# Shaping a minibinder against enterobactin synthase component D

A phenylalanine flanked by glutamates marks this site on enterobactin synthase component D from Roseivivax. It belongs to a nonpolar patch with an acidic rim, and nearby lies a stretch rich in arginine.

Target sequence, which may be one domain of the protein: MADGLTGSPLDIAATLGGDGAGLVRGLWRVPAADGLVLVRVDLSVAAFDEAAFDTFGVARPARLARAVAGRRLDYLSGRIAARGALAQLGLQWRDIGADTTGMPLWPEALAGSISHADGTAVAALSTHHARVGVDLEPVAEGAALEALREETLDAAERERLVTAHDATLGFSAKESLYKALFPDVREVFGYDAAAVGTPGAAEVDLVLRRDLGAGYAAGRRFAVHWRSAEGRVLTWLAEGGRRGGLRARP

Starting binder, 67 residues long: MKKKLTKEELKKIYKEHPELFDFKEDDIDDIYGNKPEIELNEVAFFNGKSSLEQVLLNKEYEKIKKQ

Modelled complex:
Amino acid sequence: MADGLTGSPLDIAATLGGDGAGLVRGLWRVPAADGLVLVRVDLSVAAFDEAAFDTFGVARPARLARAVAGRRLDYLSGRIAARGALAQLGLQWRDIGADTTGMPLWPEALAGSISHADGTAVAALSTHHARVGVDLEPVAEGAALEALREETLDAAERERLVTAHDATLGFSAKESLYKALFPDVREVFGYDAAAVGTPGAAEVDLVLRRDLGAGYAAGRRFAVHWRSAEGRVLTWLAEGGRRGGLRARP
Amino acid sequence: MKKKLTKEELKKIYKEHPELFDFKEDDIDDIYGNKPEIELNEVAFFNGKSSLEQVLLNKEYEKIKKQ
């Protein structure tokens, strides 16, 4: 059964130049409004070979060579999703590095975000928005759910976000917001910086509890979009405009 | 950020919560090499787990530093 985390299938060969000897099992454009390009890729763990980095034109940071194969696969999956998203924008593939915190280094003309879980990666890209964030999370269970609620939600949020699904959604929405704002804020801020409202059918509001600098004042609202399927939650945010290649001020 | 773990601290977290890590216990020696400490962000870089597992790792970090 197709789930709400897929969309229009993309031609793997036309989009990526090939499936990497069976590495790429699926590639989709996930529906998103306002010209945001949202691409999902599914990779086969069993088909992973280090030659795939060269196949898809993804440079390996020196630190990645010391990571286990699963981490290398996750890094690659995110870059393959980004490659698919660039193709959907009509742009040539170019390798996307990472900063010291692990955030992708997008060209100035783009806003983007990557997330991955369990052999799936999603990349969100835009030439129209100033701020983009995306997050993919398995619905938390057991001890993980307890820790998520304790560490990332306050008492009022826990009352609104009762189920495991909704608690995971609230957490994921905060992750998407963080990724979208961090390029402007450039300082770590915690989960208490925003309050998550009651989820609607496809969106949830986040409201800043305090000033974050860079024009992000307490009380500022952000609409975070969401979808769920197969025990996973996908959230994303695309916000603000661009002018002459520059991000609009908040 | 100044959150750092010694090899011994990371091994203790690993033994109690192996599910938080995408690497084997034996890999910890290689990750540290000759370093006495590694930043928590560096541990997260080697670990391919989701954002949620990284929240859990931070929680375990805080617990071990209280001891």

All structures and outcomes here are computed predictions, untested by experiment.

At the start, binder helix 3 sets E42, F45 and F46 against the target's arginine-rich stretch, from R63 to R71. Binder helix 4 lays S51, L52, V55, L56 and K59 across the patch and rim around the target's F171. Each candidate is built from the best design so far, called the parent, and compared with it. Changes are always to the binder.

## The charged edges

The first candidate combines E42D and K59N. In the parent, E42 forms a salt bridge with the target's R63, while K59 pairs with the target's E150 and rests against E151. With these changes, the binder may well bind just as before, according to the model.

The binder shifts, and the shorter D42 finds no lasting partner, while N59 hydrogen-bonds to the target's E150 and E151. Those bonds may offset the lost salt bridges. The parent stays.

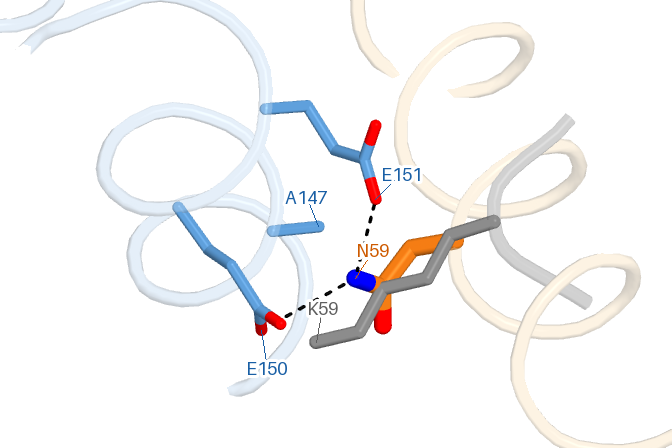
K59N beside target A147, E150 and E151, with the old side chain gray, the new one orange and target residues blue. The close-ups each come from a single predicted structure, whose polar contacts are dashed; the text goes by what most predictions agree on, which may be fewer bonds.

Next come F45S, V55F and K59E. F45 lies against the target's R63 and L64, V55 against its E151, T152, F171 and Y191, and K59 pairs with its E150. In the model, the set renders the binder about as sticky as before.

S45 loses hold, and E59 sits near a like charge, the target's E151. The larger F55 additionally reaches target A147 and L148, so extra packing may balance the losses. None of these changes is kept.

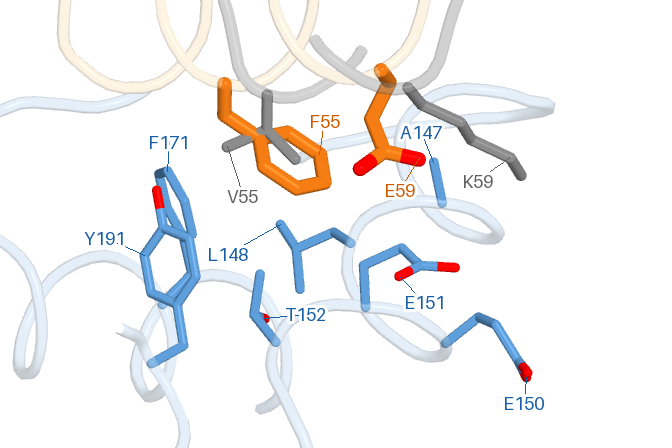
V55F and K59E among target A147, L148, E150, E151, T152, F171 and Y191.

## The binder's loops and helix 4

F23H and K49L both alter loops. F23 only grazes the target's V68, and K49 has no lasting partner. With this pair, predicted affinity rises sharply, and the candidate becomes the parent.

Neither new residue holds the target, so their contacts do not explain the gain. The binder does settle differently, bringing F45, V55 and L56 onto target A67, A147 and A143, respectively, while S51 leaves target E137 and F171. The loops may influence how the helices are presented.

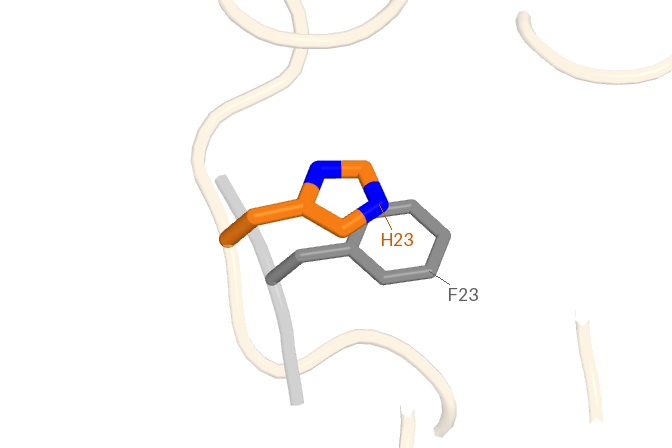
F23H, with the old binder laid onto the new pose and no target residue near enough to draw.

Another candidate joins H17M to S51R. H17, in a loop, brushes the target's A143, and S51 hydrogen-bonds to its E175. For this variant, computed affinity declines steeply.

M17 makes no lasting contact. R51 forms a salt bridge with E175, but binder L52 and V55 lose target A144 and Y191. A long arginine may disturb its neighbors' packing even when its charge suits the rim, although H17M could also be responsible.

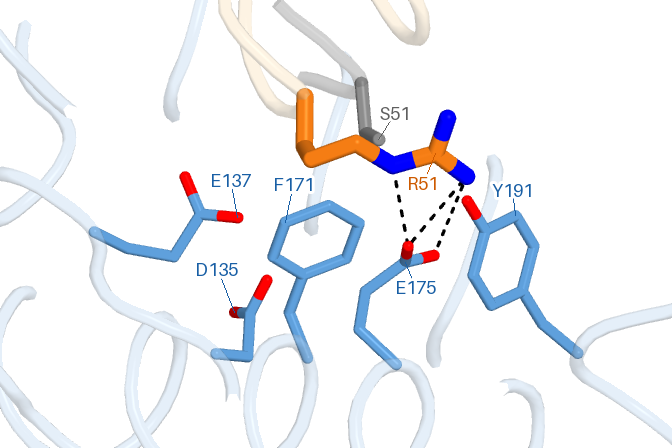
S51R with target D135, E137, F171, E175 and Y191.

H17M is then paired with L56K, which replaces a leucine resting on the target's A143 and A147. With these changes, the binder is expected to bind far less avidly.

The pose moves, M17 again holds nothing, and K56 merely skims A147. Alanines offer no partner for a charge, which plausibly makes leucine the better fit. Since H17M appears in both candidates, its share remains unresolved, and both are set aside.

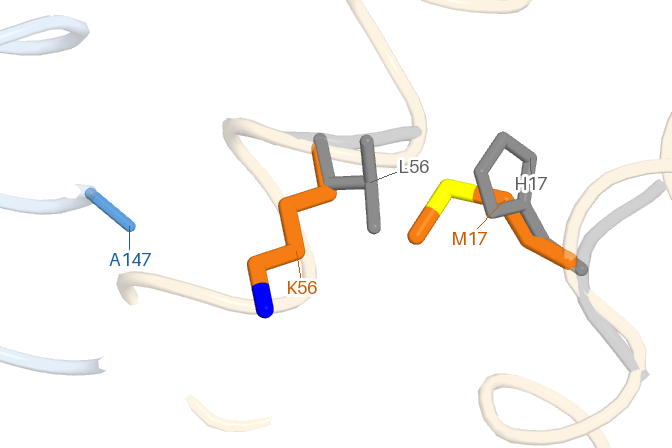
L56K and H17M with target A147, the old binder laid onto the new pose.

## Where helix 3 meets helix 4

F46R, N47T and L52F span both helices. F46 rests on the target's V68 and shares a backbone hydrogen bond with it, N47 grazes V68, and L52 nestles against target A144, L148 and F171. In the model, the trio renders the binder much less sticky, and it is dropped.

R46 keeps the backbone bond but brings a positive charge near the target's R66. T47 still only grazes V68, and F52 loses A144. Charge repulsion and an ill-fitting ring are both reasonable suspects.

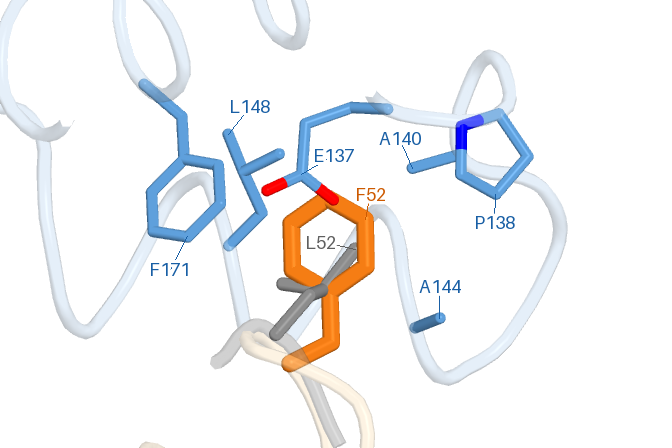
L52F with target E137, P138, A140, A144, L148 and F171.

The next changes are I28F, G48P and V55I. I28, in helix 2, has no stable target contact. The loop residue G48 brushes target V68 and R71, and V55 lies on target A147, E151, T152 and Y191. With this set, predicted affinity falls a long way, so the parent stays.

The model cannot place the binder reliably, leaving no new contacts to interpret. Glycine can adopt backbone angles that proline cannot, so a distorted turn between the helices is one possibility.

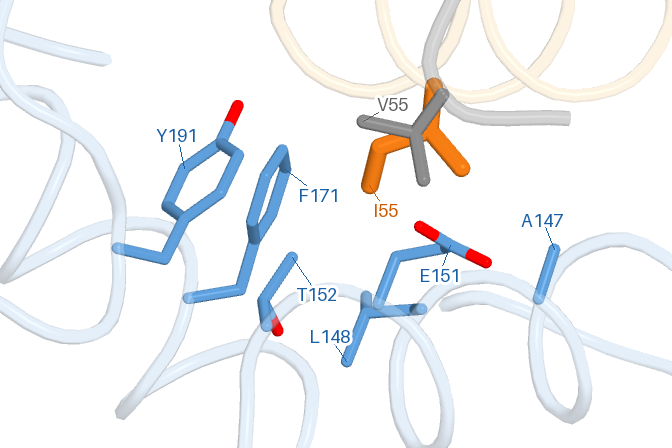
V55I with target A147, L148, E151, T152, F171 and Y191.

K24E, N34D, E42D and N47S together make the binder more negative. The loop residues K24 and N34 have no lasting partners, E42 now pairs with the target's R66, and N47 skims its V68. For this variant, modelled affinity improves, and all four changes pass into the parent.

D42 pairs with target R63, binder I31 gains a backbone hydrogen bond to R66, and F45 trades target A67 for L64 and R71. E24 and D34 remain unengaged, and S47 still skims V68. Added negative charge probably suits the arginine-rich stretch, but no single change can be credited, and E42D earlier belonged to a neutral candidate.

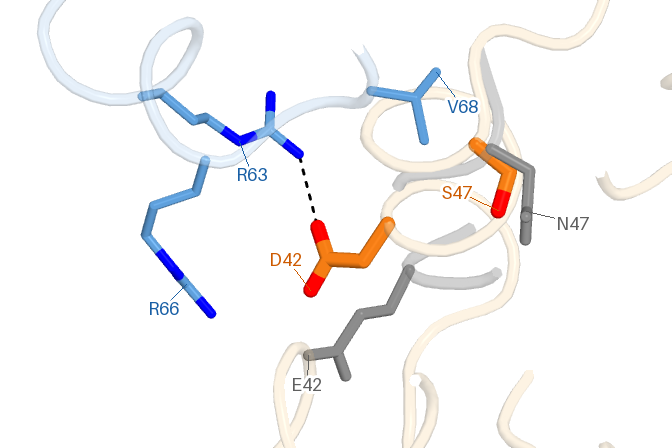
E42D and N47S near target R63, R66 and V68.

E19L, H23I and G48Y all fall in loops. E19 lightly touches the target's A143, H23 has no steady partner, and G48 brushes target V68 and R71. With these changes, the prediction is that the binder may well bind much less avidly.

The binder shifts. Y48 lies against target R63, L64 and Y75, both it and L19 make backbone hydrogen bonds to R71, and I23 grazes R66 and V68. Meanwhile F45 loses L64 and R71, and I31 loses its bond. The tyrosine may compete with F45 for the same surface. The parent is retained.

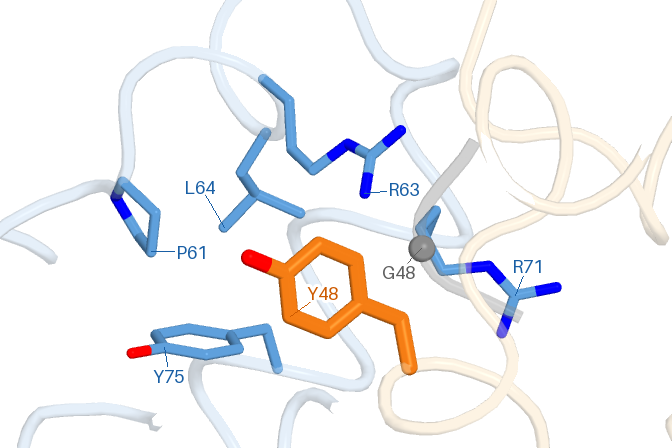
G48Y with target P61, R63, L64, R71 and Y75, the old binder laid onto the new pose.

## The packing faces of the helices

F45I and L52I place an isoleucine in each helix. F45 covers the target's R63, L64 and R71, and L52 meets its A140, A144, L148 and F171. In the model, the pair renders the binder far less sticky, and it is not kept.

I52 retains the leucine's partners and adds target E137, but I45 makes only glancing contacts, and the salt bridge from binder D42 disappears. Losing the broad ring looks the likelier cause, though an earlier parent tolerated F45S in different company.

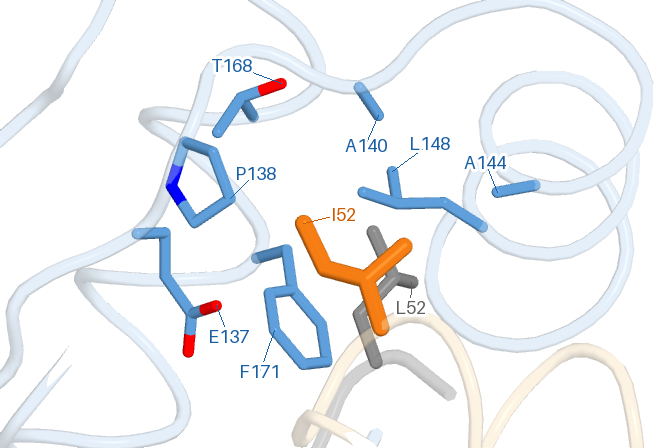
L52I with target E137, P138, A140, A144, L148, T168 and F171.

Now consider F46K with S51G. In this parent, F46 lies along target R63, R66 and A67 and bonds to the backbone of V68, while S51 hydrogen-bonds to target E175. With these changes, computed affinity falls sharply, and the parent stands.

No dependable pose emerges. Lysine might be repelled by the arginines, and glycine both removes the serine hydroxyl and tends to loosen a helix.

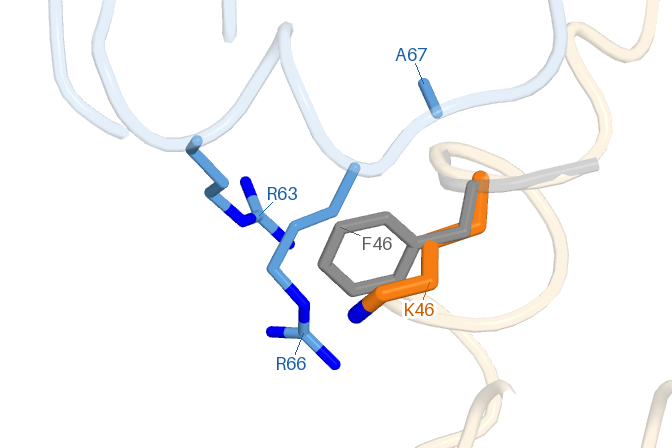
F46K with target R63, R66 and A67, the variant laid onto the parent's pose.

E24D, G48P, S51G and L56K arrive together. E24 has no stable contact, G48 skims target V68 and R71, S51 bonds to target E175, and L56 covers target A143 and A147. For this variant, predicted affinity declines greatly, and it is discarded.

The binder adopts a different pose. D24 pairs with target R66, G51 makes a backbone hydrogen bond to target E137, P48 grazes target H116, and K56 holds nothing. The new bonds probably cannot replace the original seating of helix 4.

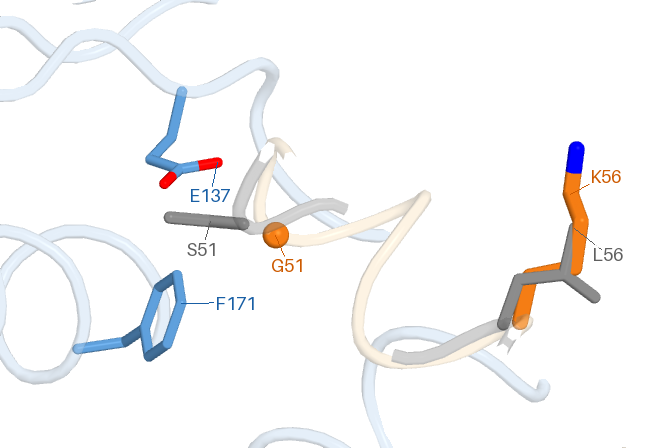
S51G and L56K with target E137 and F171, the old binder laid onto the new pose.

Another candidate carries E19D, F45K, S51F and L52E. On the target, E19 brushes A143, F45 covers R63, L64 and R71, S51 bonds to E175, and L52 sits in the nonpolar patch. With this set, the binder is expected to bind far less avidly, so the parent remains.

Its placement is too uncertain to assign contacts. In the parent's pose, K45 would face arginines and E52 would bring charge into a nonpolar patch ringed by acids, both probably costly.

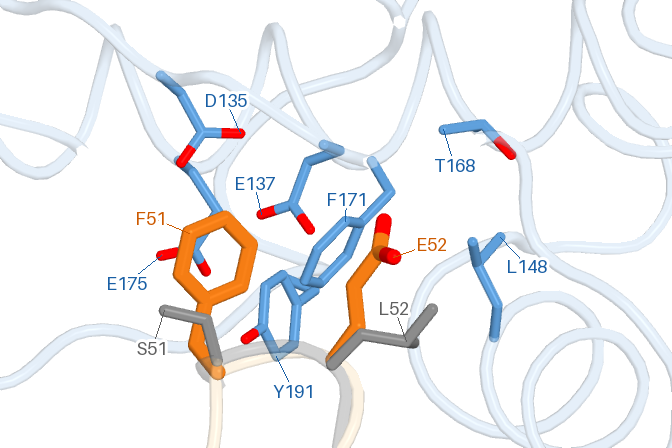
S51F and L52E with target D135, E137, L148, T168, F171, E175 and Y191, the variant laid onto the parent's pose.

L5I, D27L and F46Y come next. Neither L5, in the first strand, nor D27, in helix 2, holds the target, while F46 lies along its R63, R66 and A67. In the model, these changes render the binder stickier, and the candidate becomes the parent.

Y46 preserves that packing and the backbone bond to target V68. L27 now rests on V68, I5 stays unengaged, and binder F45 and L49 gain backbone hydrogen bonds to target R71. The benefit may come from adding a nonpolar contact while keeping the aromatic ring, though the contributions cannot be separated.

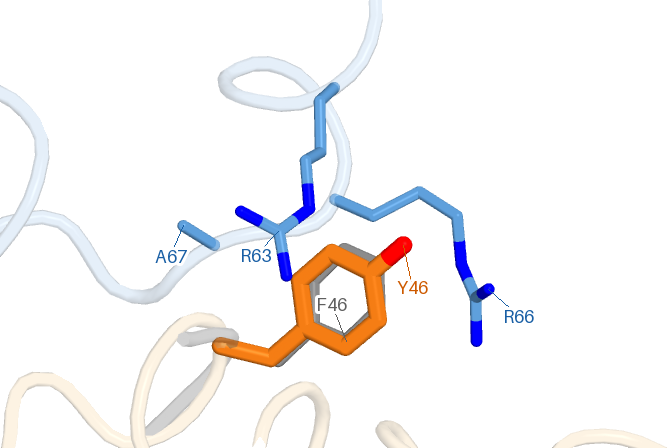
F46Y against target R63, R66 and A67.

S47V and L52M replace a serine that skims the target's V68 and a leucine that meets its A140, A144, L148 and F171. With this pair, predicted affinity stays about where it was, and the parent is kept.

V47 makes only light contacts, and M52 trades target L148 for E137. Elsewhere, binder D22 gains a salt bridge to target R71 as D42 loses its own to R63. Flexible methionine seems an adequate substitute for leucine here.

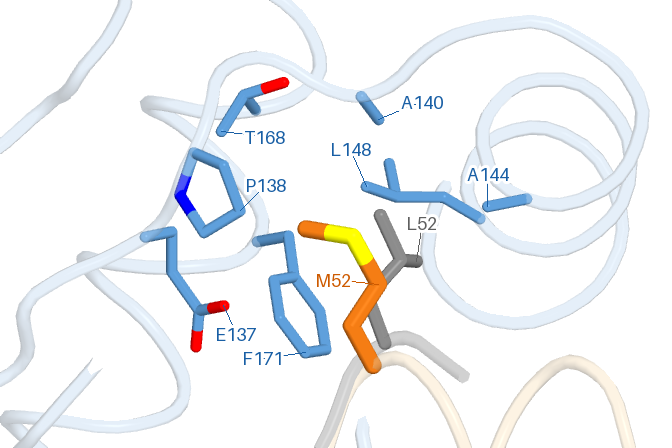
L52M with target E137, P138, A140, A144, L148, T168 and F171.

## The whole interface

The best design carries L5I, F23H, K24E, D27L, N34D, E42D, F46Y, N47S and K49L. Its interface is modelled with confidence, and it is predicted to bind far better than the start.

Final sequence: MKKKITKEELKKIYKEHPELFDHEEDLIDDIYGDKPEIELNDVAFYSGLSSLEQVLLNKEYEKIKKQ

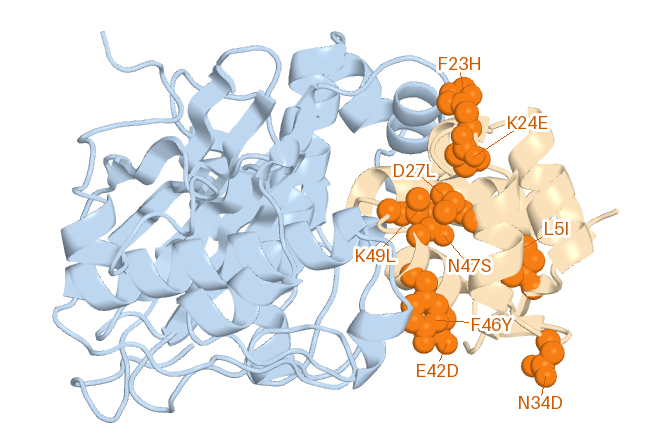
The final complex, with the target pale blue, the binder pale orange and side chains that differ from the start as orange spheres.

Against the target's arginine-rich stretch, the predictions favor aromatic rings at binder positions 45 and 46, an acid at 42 and a leucine at 27 beside target V68. Around the target's F171, they favor serine at binder position 51, leucine or methionine at 52, and nonpolar packing from V55 and L56. Binder K59 complements the acidic rim but appears replaceable.

The predictions argue against positive charge at 45, 46 or 56, against glycine or bulky residues at 51, and against replacing G48 with proline or tyrosine. Even isoleucine is no assured substitute at 52 or 55. Because every change came with others, these preferences are inferences. Overall, the models favor keeping the central contacts intact while adjusting the loops and edges around them.